The target is a bacterial TPR repeat-containing protein.

Target sequence: MNTQEFLRLIDKQASCPQTLPKALQALWYDKKGNWNQAHEIVQNANDLDSAWVHAYLHRQEGDLHNARYWYHRSSQPEFVGELNQEWEHITSLLLKKVNTTHGC

Starting antibody Fv, numbered sequentially along each chain: VH: QVQLVQSGAEVKKPGSSVKVSCKASGGTFSKSVIHWVRQAPGQGLEYLGYIALQYDYTNYNEKFKGRVTITADKSTSTAYMELSSLRSEDTAVYYCAREIRIRKSYKLSYWGQGTMVTVSS VL: DVVMTQSPLSLPVTLGQPASISCRSSQSVQYSGGNTYLYWFQQRPGQSPRRLIYKVSNRASGVPDRFSGSGSGTDFTLKISRVEAEDVGVYYCMQSFRVPDTFGQGTKLEIK

The two are predicted to dock like this:
Amino acid sequence: MNTQEFLRLIDKQASCPQTLPKALQALWYDKKGNWNQAHEIVQNANDLDSAWVHAYLHRQEGDLHNARYWYHRSSQPEFVGELNQEWEHITSLLLKKVNTTHGC
Amino acid sequence: QVQLVQSGAEVKKPGSSVKVSCKASGGTFSKSVIHWVRQAPGQGLEYLGYIALQYDYTNYNEKFKGRVTITADKSTSTAYMELSSLRSEDTAVYYCAREIRIRKSYKLSYWGQGTMVTVSS
Amino acid sequence: DVVMTQSPLSLPVTLGQPASISCRSSQSVQYSGGNTYLYWFQQRPGQSPRRLIYKVSNRASGVPDRFSGSGSGTDFTLKISRVEAEDVGVYYCMQSFRVPDTFGQGTKLEIK
């Protein structure tokens, strides 16, 4: 599934597919406009990808000081582009990981 | 009501350390970001660093290169700034400032009354 | 570090007249199309600083509407439409986009 297919899924469905990794579930809810659900998912996760999405969520709300902790935790650099560009950047990379993990 | 009360003035000798306290009341301390800023006599504001209390994450101005340490005690709602290897140019008023996140829409910013630290031989 | 340069450093103003303070950063303090992490503080004589403006143009709670902020990229302005006696003090710009947070040198506003 590529980013455009993911966006179409977000547009068509009311609930997130439970088979997706937590980080992608959070990106799904954030794109739906449910920041609180997205934040709850990543704050209860302990993987690096969820930490990366968590950083993005804090940057989105303008909380750059807290966001820096999560960029550090994720080992990802602080993103310097538009918020929608960061969402697309993280989403495309995480979808590629899911595709390569399931390919084989 | 949100208030920040700092410890009293201190006179220190060169080479010693000082630890300034900043007690917060009101609001949710554990979700605050506490900043430390100083002002030498007749001079402007200089940023020292912060602690994001939700994660106990600290970030320092590299200019102070290991001399500054920021900590907090959530049980007493108190943040601390310690400056070691004091020099005469560290003579300043030291301020704490608090940012409180209230959901996505509004953050409040409050400053302590300041703590004068004088470094003299 | 991002260097914040204020102009003027001393600003004598007649009561009731406008005042304008410039702040220039050595690097951009905003994401392209995103938030701009530029702030203004006021320090009245003998007092702690207080936040006037956050994210370029938003007045903090309790700040009179005669204060306004504007600008983008590296160039920012604080304006006071009609200076009052209580506006005497030093004004600082600050950025929190790049570590560490940095302040301008300050602009001392005085009534002449």

All structures here are predictions, and each binding outcome is computed from them rather than measured.

## Design 1: heavy-chain 52

Leucine goes in place of heavy-chain Ala52, a CDR-H2 residue that only grazes target Asn66. Computed binding goes up, and this becomes the running best. The leucine rests against target Asn66 and Tyr69, probably filling space that alanine leaves open. That seems to outweigh losses nearby, including a hydrogen bond from heavy-chain Tyr55 to target Trp70.

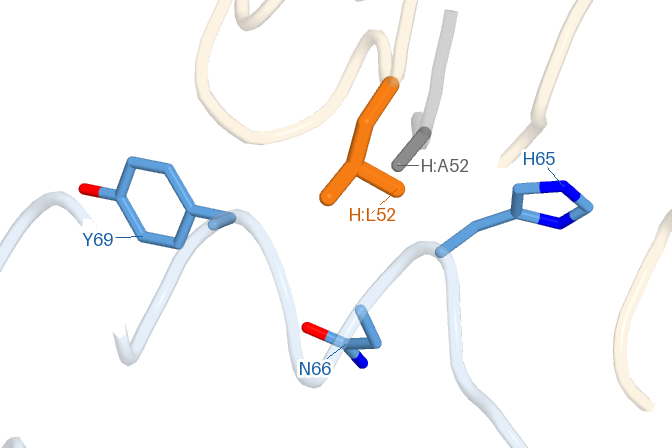
Leucine (orange) in place of heavy-chain Ala52 (gray), with target His65, Asn66 and Tyr69 in blue. Throughout, dashed lines are the polar contacts of just the one model drawn; only those that persist from model to model count as bonds in the text.

## Design 2: light-chain 99

This design has aspartate in place of light-chain Val99, which lies against target Arg68 from CDR-L3. Computed binding goes down sharply, so valine stays. No reliable pose emerges. Although aspartate can pair with arginine, burying a charge here may cost more than the pairing returns.

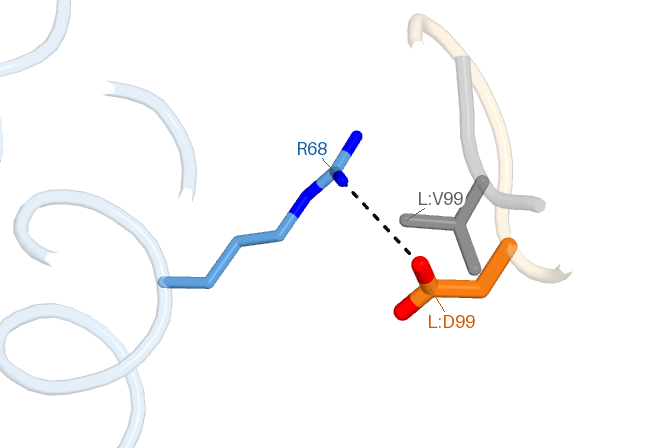
Aspartate in place of light-chain Val99, with target Arg68.

## Design 3: heavy-chain 55 and 107, light-chain 32

The mutations are tryptophan in place of heavy-chain Tyr55, tyrosine in place of heavy-chain Lys107, and arginine in place of light-chain Ser32. The old residues, respectively, contact target Tyr69 and Trp70, form a salt bridge with target Asp63, and touch target Glu82. Together they send computed binding down, and none is kept.

Tryptophan retains the aromatic contacts and arginine gains a salt bridge to target Glu82, but the new tyrosine finds no lasting partner. Heavy-chain Lys104 and light-chain Lys55 also lose contacts. These losses may outweigh the new bridge.

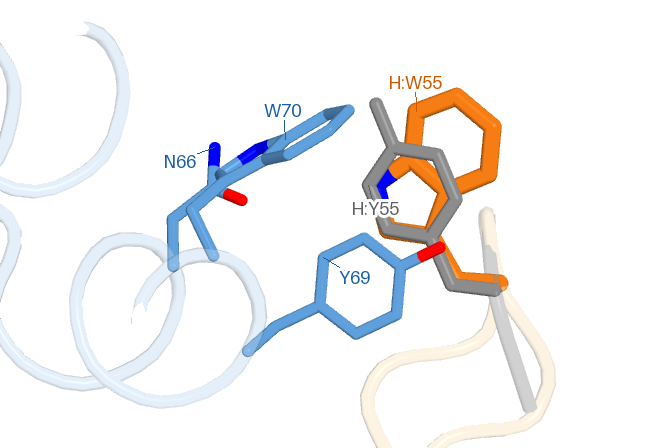
Tryptophan in place of heavy-chain Tyr55, with target Asn66, Tyr69 and Trp70.

## Design 4: heavy-chain 101, light-chain 98 and 99

Asparagine goes in place of heavy-chain Arg101, which forms salt bridges with target Glu61 and Asp63. The light chain takes tyrosine in place of Arg98, which skims target Arg68 and Val80, and tryptophan in place of Val99, which contacts target Arg68. Computed binding goes far down, and the running best stands. The complex cannot be modelled with confidence. Lost charge pairing and crowding by tryptophan are both plausible causes.

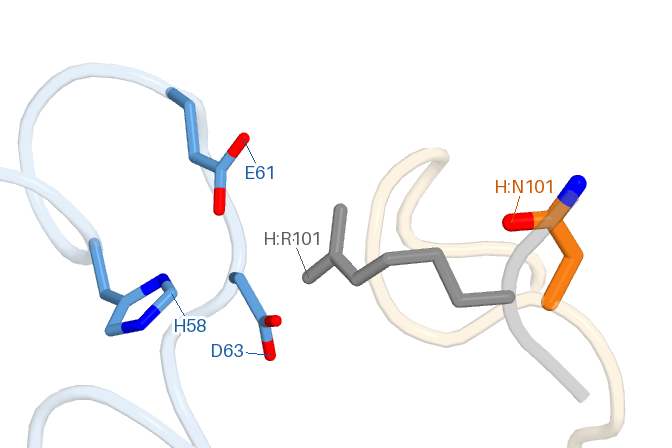
Asparagine in place of heavy-chain Arg101, with target His58, Glu61 and Asp63.

## Design 5: heavy-chain 103

Here lysine stands in place of heavy-chain Arg103, a CDR-H3 residue with no consistent target contact. Computed binding is essentially unchanged, and arginine is retained. Lysine finds no partner either, as might be expected when the charge is preserved away from the contact surface.

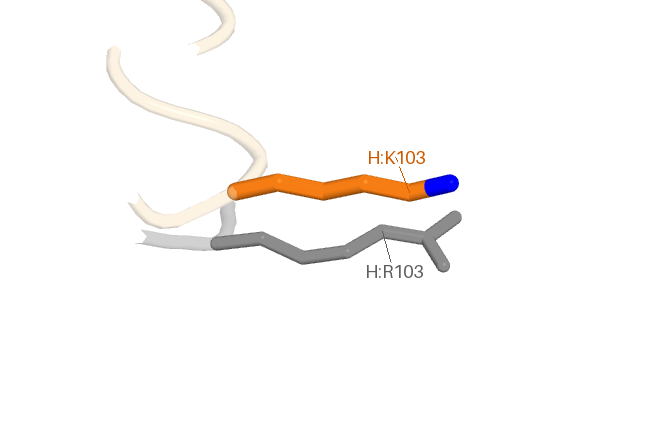
Lysine in place of heavy-chain Arg103, with no target residue near enough to draw.

## Design 6: heavy-chain 50 and 104

The heavy chain takes threonine in place of Tyr50, which leans on target His65, and valine in place of Lys104, which lies along target Trp35 and Glu61. Computed binding goes down and both are dropped. The pose is uncertain, but these short, branched side chains may simply fail to reach the target.

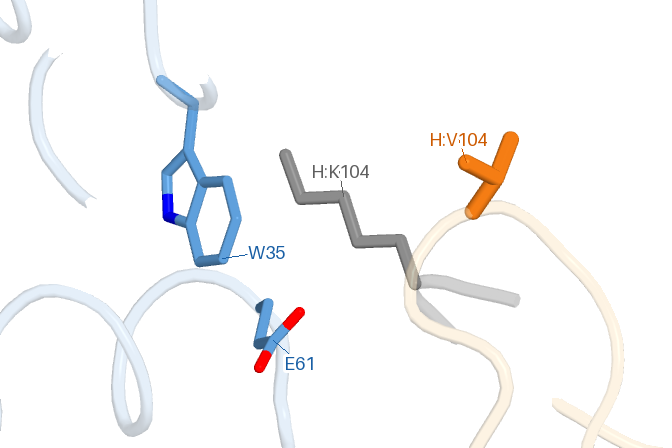
Valine in place of heavy-chain Lys104, with target Trp35 and Glu61.

## Design 7: heavy-chain 50

The only mutation is phenylalanine in place of heavy-chain Tyr50, the neighbour of target His65. Computed binding goes down steeply, so tyrosine remains. There is no dependable pose to inspect. Since only the hydroxyl is removed, a polar interaction probably matters. This tyrosine hydrogen-bonds to the target His65 backbone in the starting model, although its contacts in the running best do not explain so large a drop.

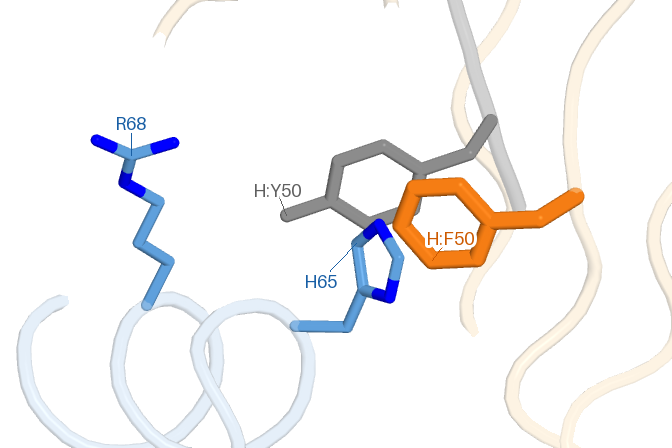
Phenylalanine in place of heavy-chain Tyr50, with target His65 and Arg68.

## Design 8: heavy-chain 99, light-chain 97

Aspartate goes in place of heavy-chain Glu99, which brushes target His65, and valine in place of light-chain Phe97, whose backbone hydrogen-bonds to target Arg68. Computed binding holds about level, and neither is carried forward. Aspartate stays in faint contact with target His65, while valine only grazes target Arg68 and Glu78. Gains and losses elsewhere may cancel, and the phenyl ring appears dispensable.

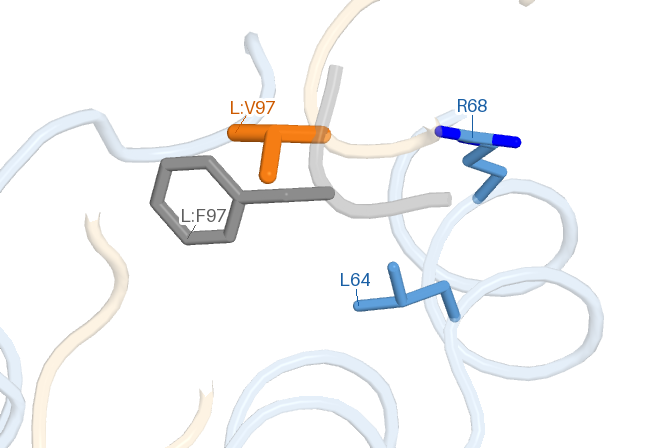
Valine in place of light-chain Phe97, with target Leu64 and Arg68.

## Design 9: heavy-chain 50 and 55, light-chain 31

This design puts serine in place of heavy-chain Tyr50, methionine in place of heavy-chain Tyr55, and leucine in place of light-chain Tyr31. On the target, the first tyrosine touches His65, the second Tyr69 and Trp70, and the third Arg59. Computed binding goes down by a wide margin, and all three tyrosines stay. The prediction settles on no clear pose. Given design 7, losing heavy-chain Tyr50 could be enough, so the other two mutations cannot be judged separately.

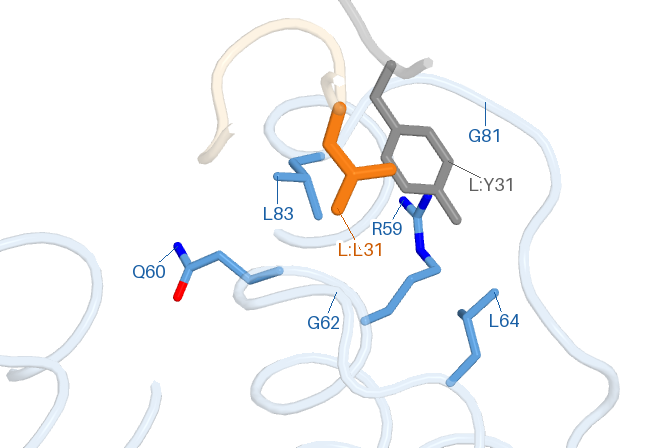
Leucine in place of light-chain Tyr31, with target residues including Arg59, Gly62 and Leu64.

## Design 10: heavy-chain 104, light-chain 97

Arginine in place of heavy-chain Lys104 comes with isoleucine in place of light-chain Phe97. The lysine contacts target Trp35 and Glu61, and the phenylalanine backbone bonds to target Arg68. Computed binding hardly moves, leaving the running best as it is.

Arginine just reaches target Glu61, and isoleucine just reaches target Arg68. The backbone of light-chain Ser96 picks up a hydrogen bond to target Arg68, perhaps offsetting salt bridges lost by heavy-chain Arg101 and Lys107.

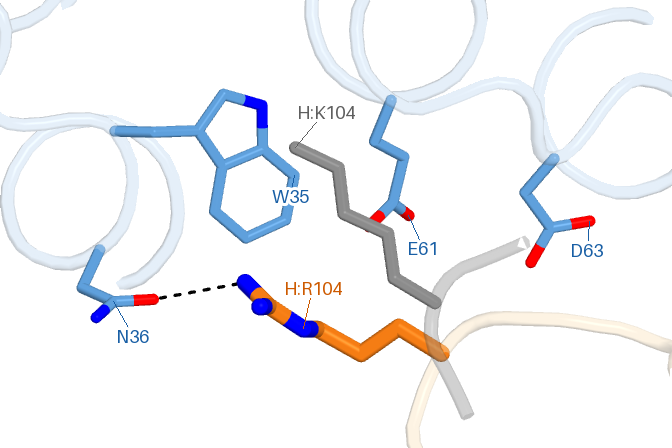
Arginine in place of heavy-chain Lys104, with the old binder overlaid on the new pose near target Trp35, Glu61 and Asp63.

## Design 11: heavy-chain 52

Lysine goes in place of heavy-chain Leu52, which sits against target Asn66 and Tyr69. With it, computed binding goes down, and leucine is kept. The binder cannot be placed reliably, but a charged tip probably suits this partly aromatic site less well than a nonpolar branch.

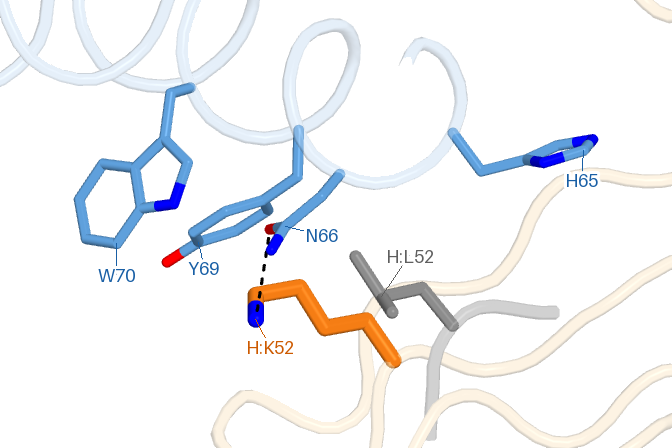
Lysine in place of heavy-chain Leu52, with target His65, Asn66, Tyr69 and Trp70.

## Design 12: heavy-chain 101 and 104, light-chain 97

The heavy chain takes lysine in place of Arg101, which bridges target Glu61 and Asp63, and arginine in place of Lys104, which touches target Trp35 and Glu61. Alanine goes in place of light-chain Phe97, whose backbone bonds to target Arg68. Computed binding goes up, and all three enter the running best.

Lysine keeps both salt bridges, while arginine lies against target Trp35 and adds a bridge to target Glu61. Alanine makes only glancing contacts. Heavy-chain Glu99 and Tyr106 gain hydrogen bonds to target His65 and Asp63, respectively, though heavy-chain Lys107 loses its bridge. Better pairing with the acidic patch is a likely reason, but no single mutation can take the credit.

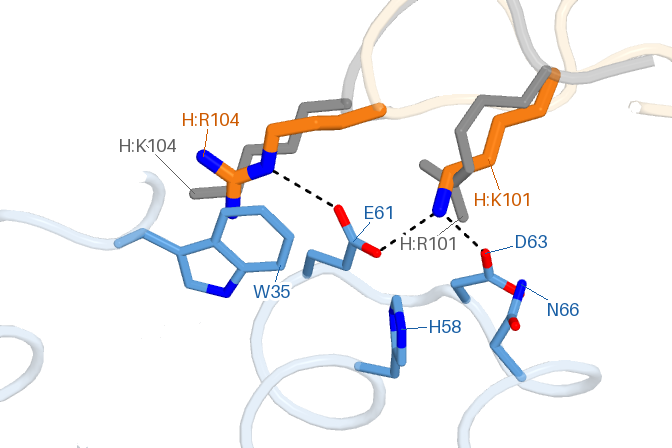
Lysine in place of heavy-chain Arg101 and arginine in place of heavy-chain Lys104, with target residues including Trp35, Glu61 and Asp63.

## Design 13: heavy-chain 52

Alanine returns in place of heavy-chain Leu52, which now contacts target His65 and Asn66. The reversal brings computed binding down, so leucine stays. Alanine scarcely reaches target His65, and new contacts from neighbouring CDR-H2 residues apparently fail to compensate. As in design 1, nonpolar bulk seems useful here.

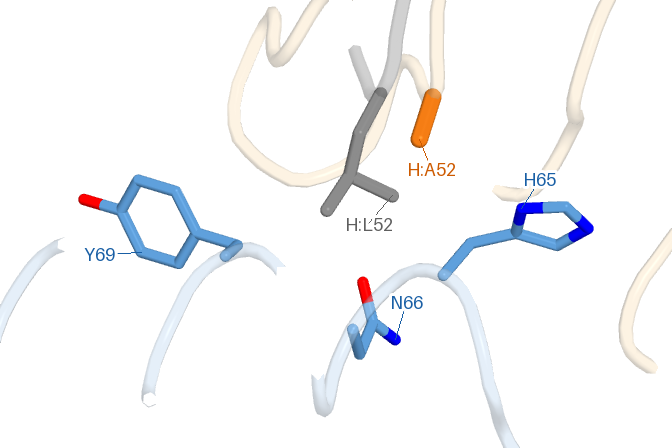
Alanine in place of heavy-chain Leu52, with target His65, Asn66 and Tyr69.

## Design 14: light-chain 37

Methionine goes in place of light-chain Tyr37, a CDR-L1 residue resting on target Gly62 and Leu64. Computed binding goes up, making this the running best. Methionine keeps both contacts, and light-chain Tyr31 now lies against target Arg59 and forms a backbone hydrogen bond with it. The slimmer, flexible side chain may let the loop settle more snugly.

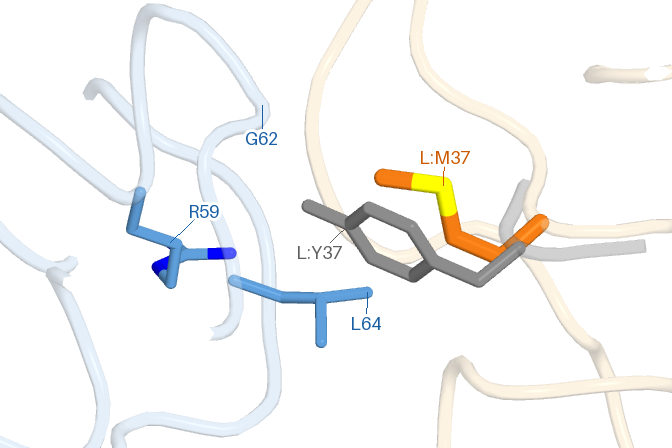
Methionine in place of light-chain Tyr37, with target Arg59, Gly62 and Leu64.

## Design 15: heavy-chain 59, light-chain 97

Valine goes in place of heavy-chain Asn59, which skims target Arg68, and lysine in place of light-chain Ala97, whose backbone now hydrogen-bonds to that same arginine. The pair takes computed binding up, and both are kept.

Valine has no persistent target contact, and lysine preserves the backbone bond. Heavy-chain Tyr50 gains a hydrogen bond to target Arg68, while light-chain Val99 loses contact with that residue. The new side chains' own contacts do not explain the gain, which may be indirect.

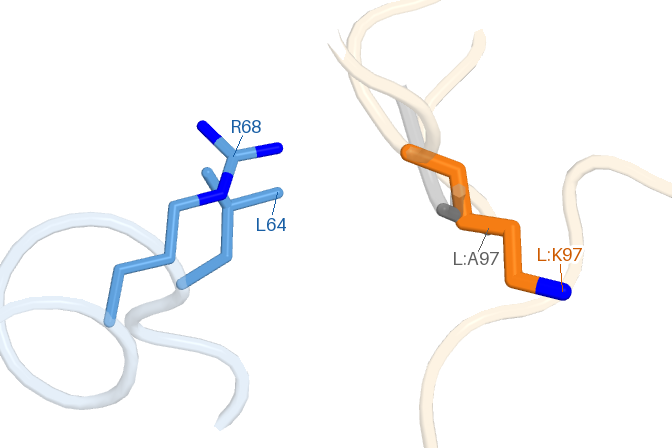
Lysine in place of light-chain Ala97, with target Leu64 and Arg68.

## Overall best

Design 15 ranks highest, with computed binding far above the start. It differs by heavy-chain Leu52, Val59, Lys101 and Arg104, and light-chain Met37 and Lys97.

Final sequence: VH: QVQLVQSGAEVKKPGSSVKVSCKASGGTFSKSVIHWVRQAPGQGLEYLGYILLQYDYTVYNEKFKGRVTITADKSTSTAYMELSSLRSEDTAVYYCAREIKIRRSYKLSYWGQGTMVTVSS VL: DVVMTQSPLSLPVTLGQPASISCRSSQSVQYSGGNTMLYWFQQRPGQSPRRLIYKVSNRASGVPDRFSGSGSGTDFTLKISRVEAEDVGVYYCMQSKRVPDTFGQGTKLEIK

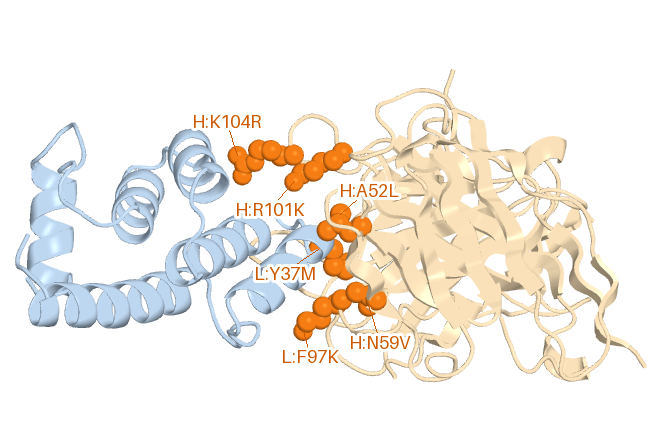
The final complex, with the target pale blue, the binder pale orange and the side chains that differ from the start as orange spheres.

## What this target wants

Against the target helix from His65 to His72, the predictions favor aromatic and nonpolar side chains: heavy-chain Tyr50, Leu52, Tyr55 and Tyr57. Single mutations support tyrosine over phenylalanine at heavy-chain 50, and leucine over alanine or lysine at heavy-chain 52.

At target Glu61 and Asp63, they favor long, positive side chains at heavy-chain 101 and 104, with hydrogen bonding from heavy-chain Tyr106. Target Gly62 and Leu64 are covered by light-chain Tyr31 and Met37, with methionine preferred to tyrosine at the latter position. Target Arg68 is held by the backbone of light-chain 96 and 97, which may explain why position 97 tolerates varied side chains.

The predictions argue against removing the hydroxyl of heavy-chain Tyr50, putting a tiny or positive residue at heavy-chain 52, or placing aspartate at light-chain 99. Less firmly, because the mutations come in groups, they also disfavor short neutral residues at heavy-chain 101 and 104 and tryptophan at light-chain 99.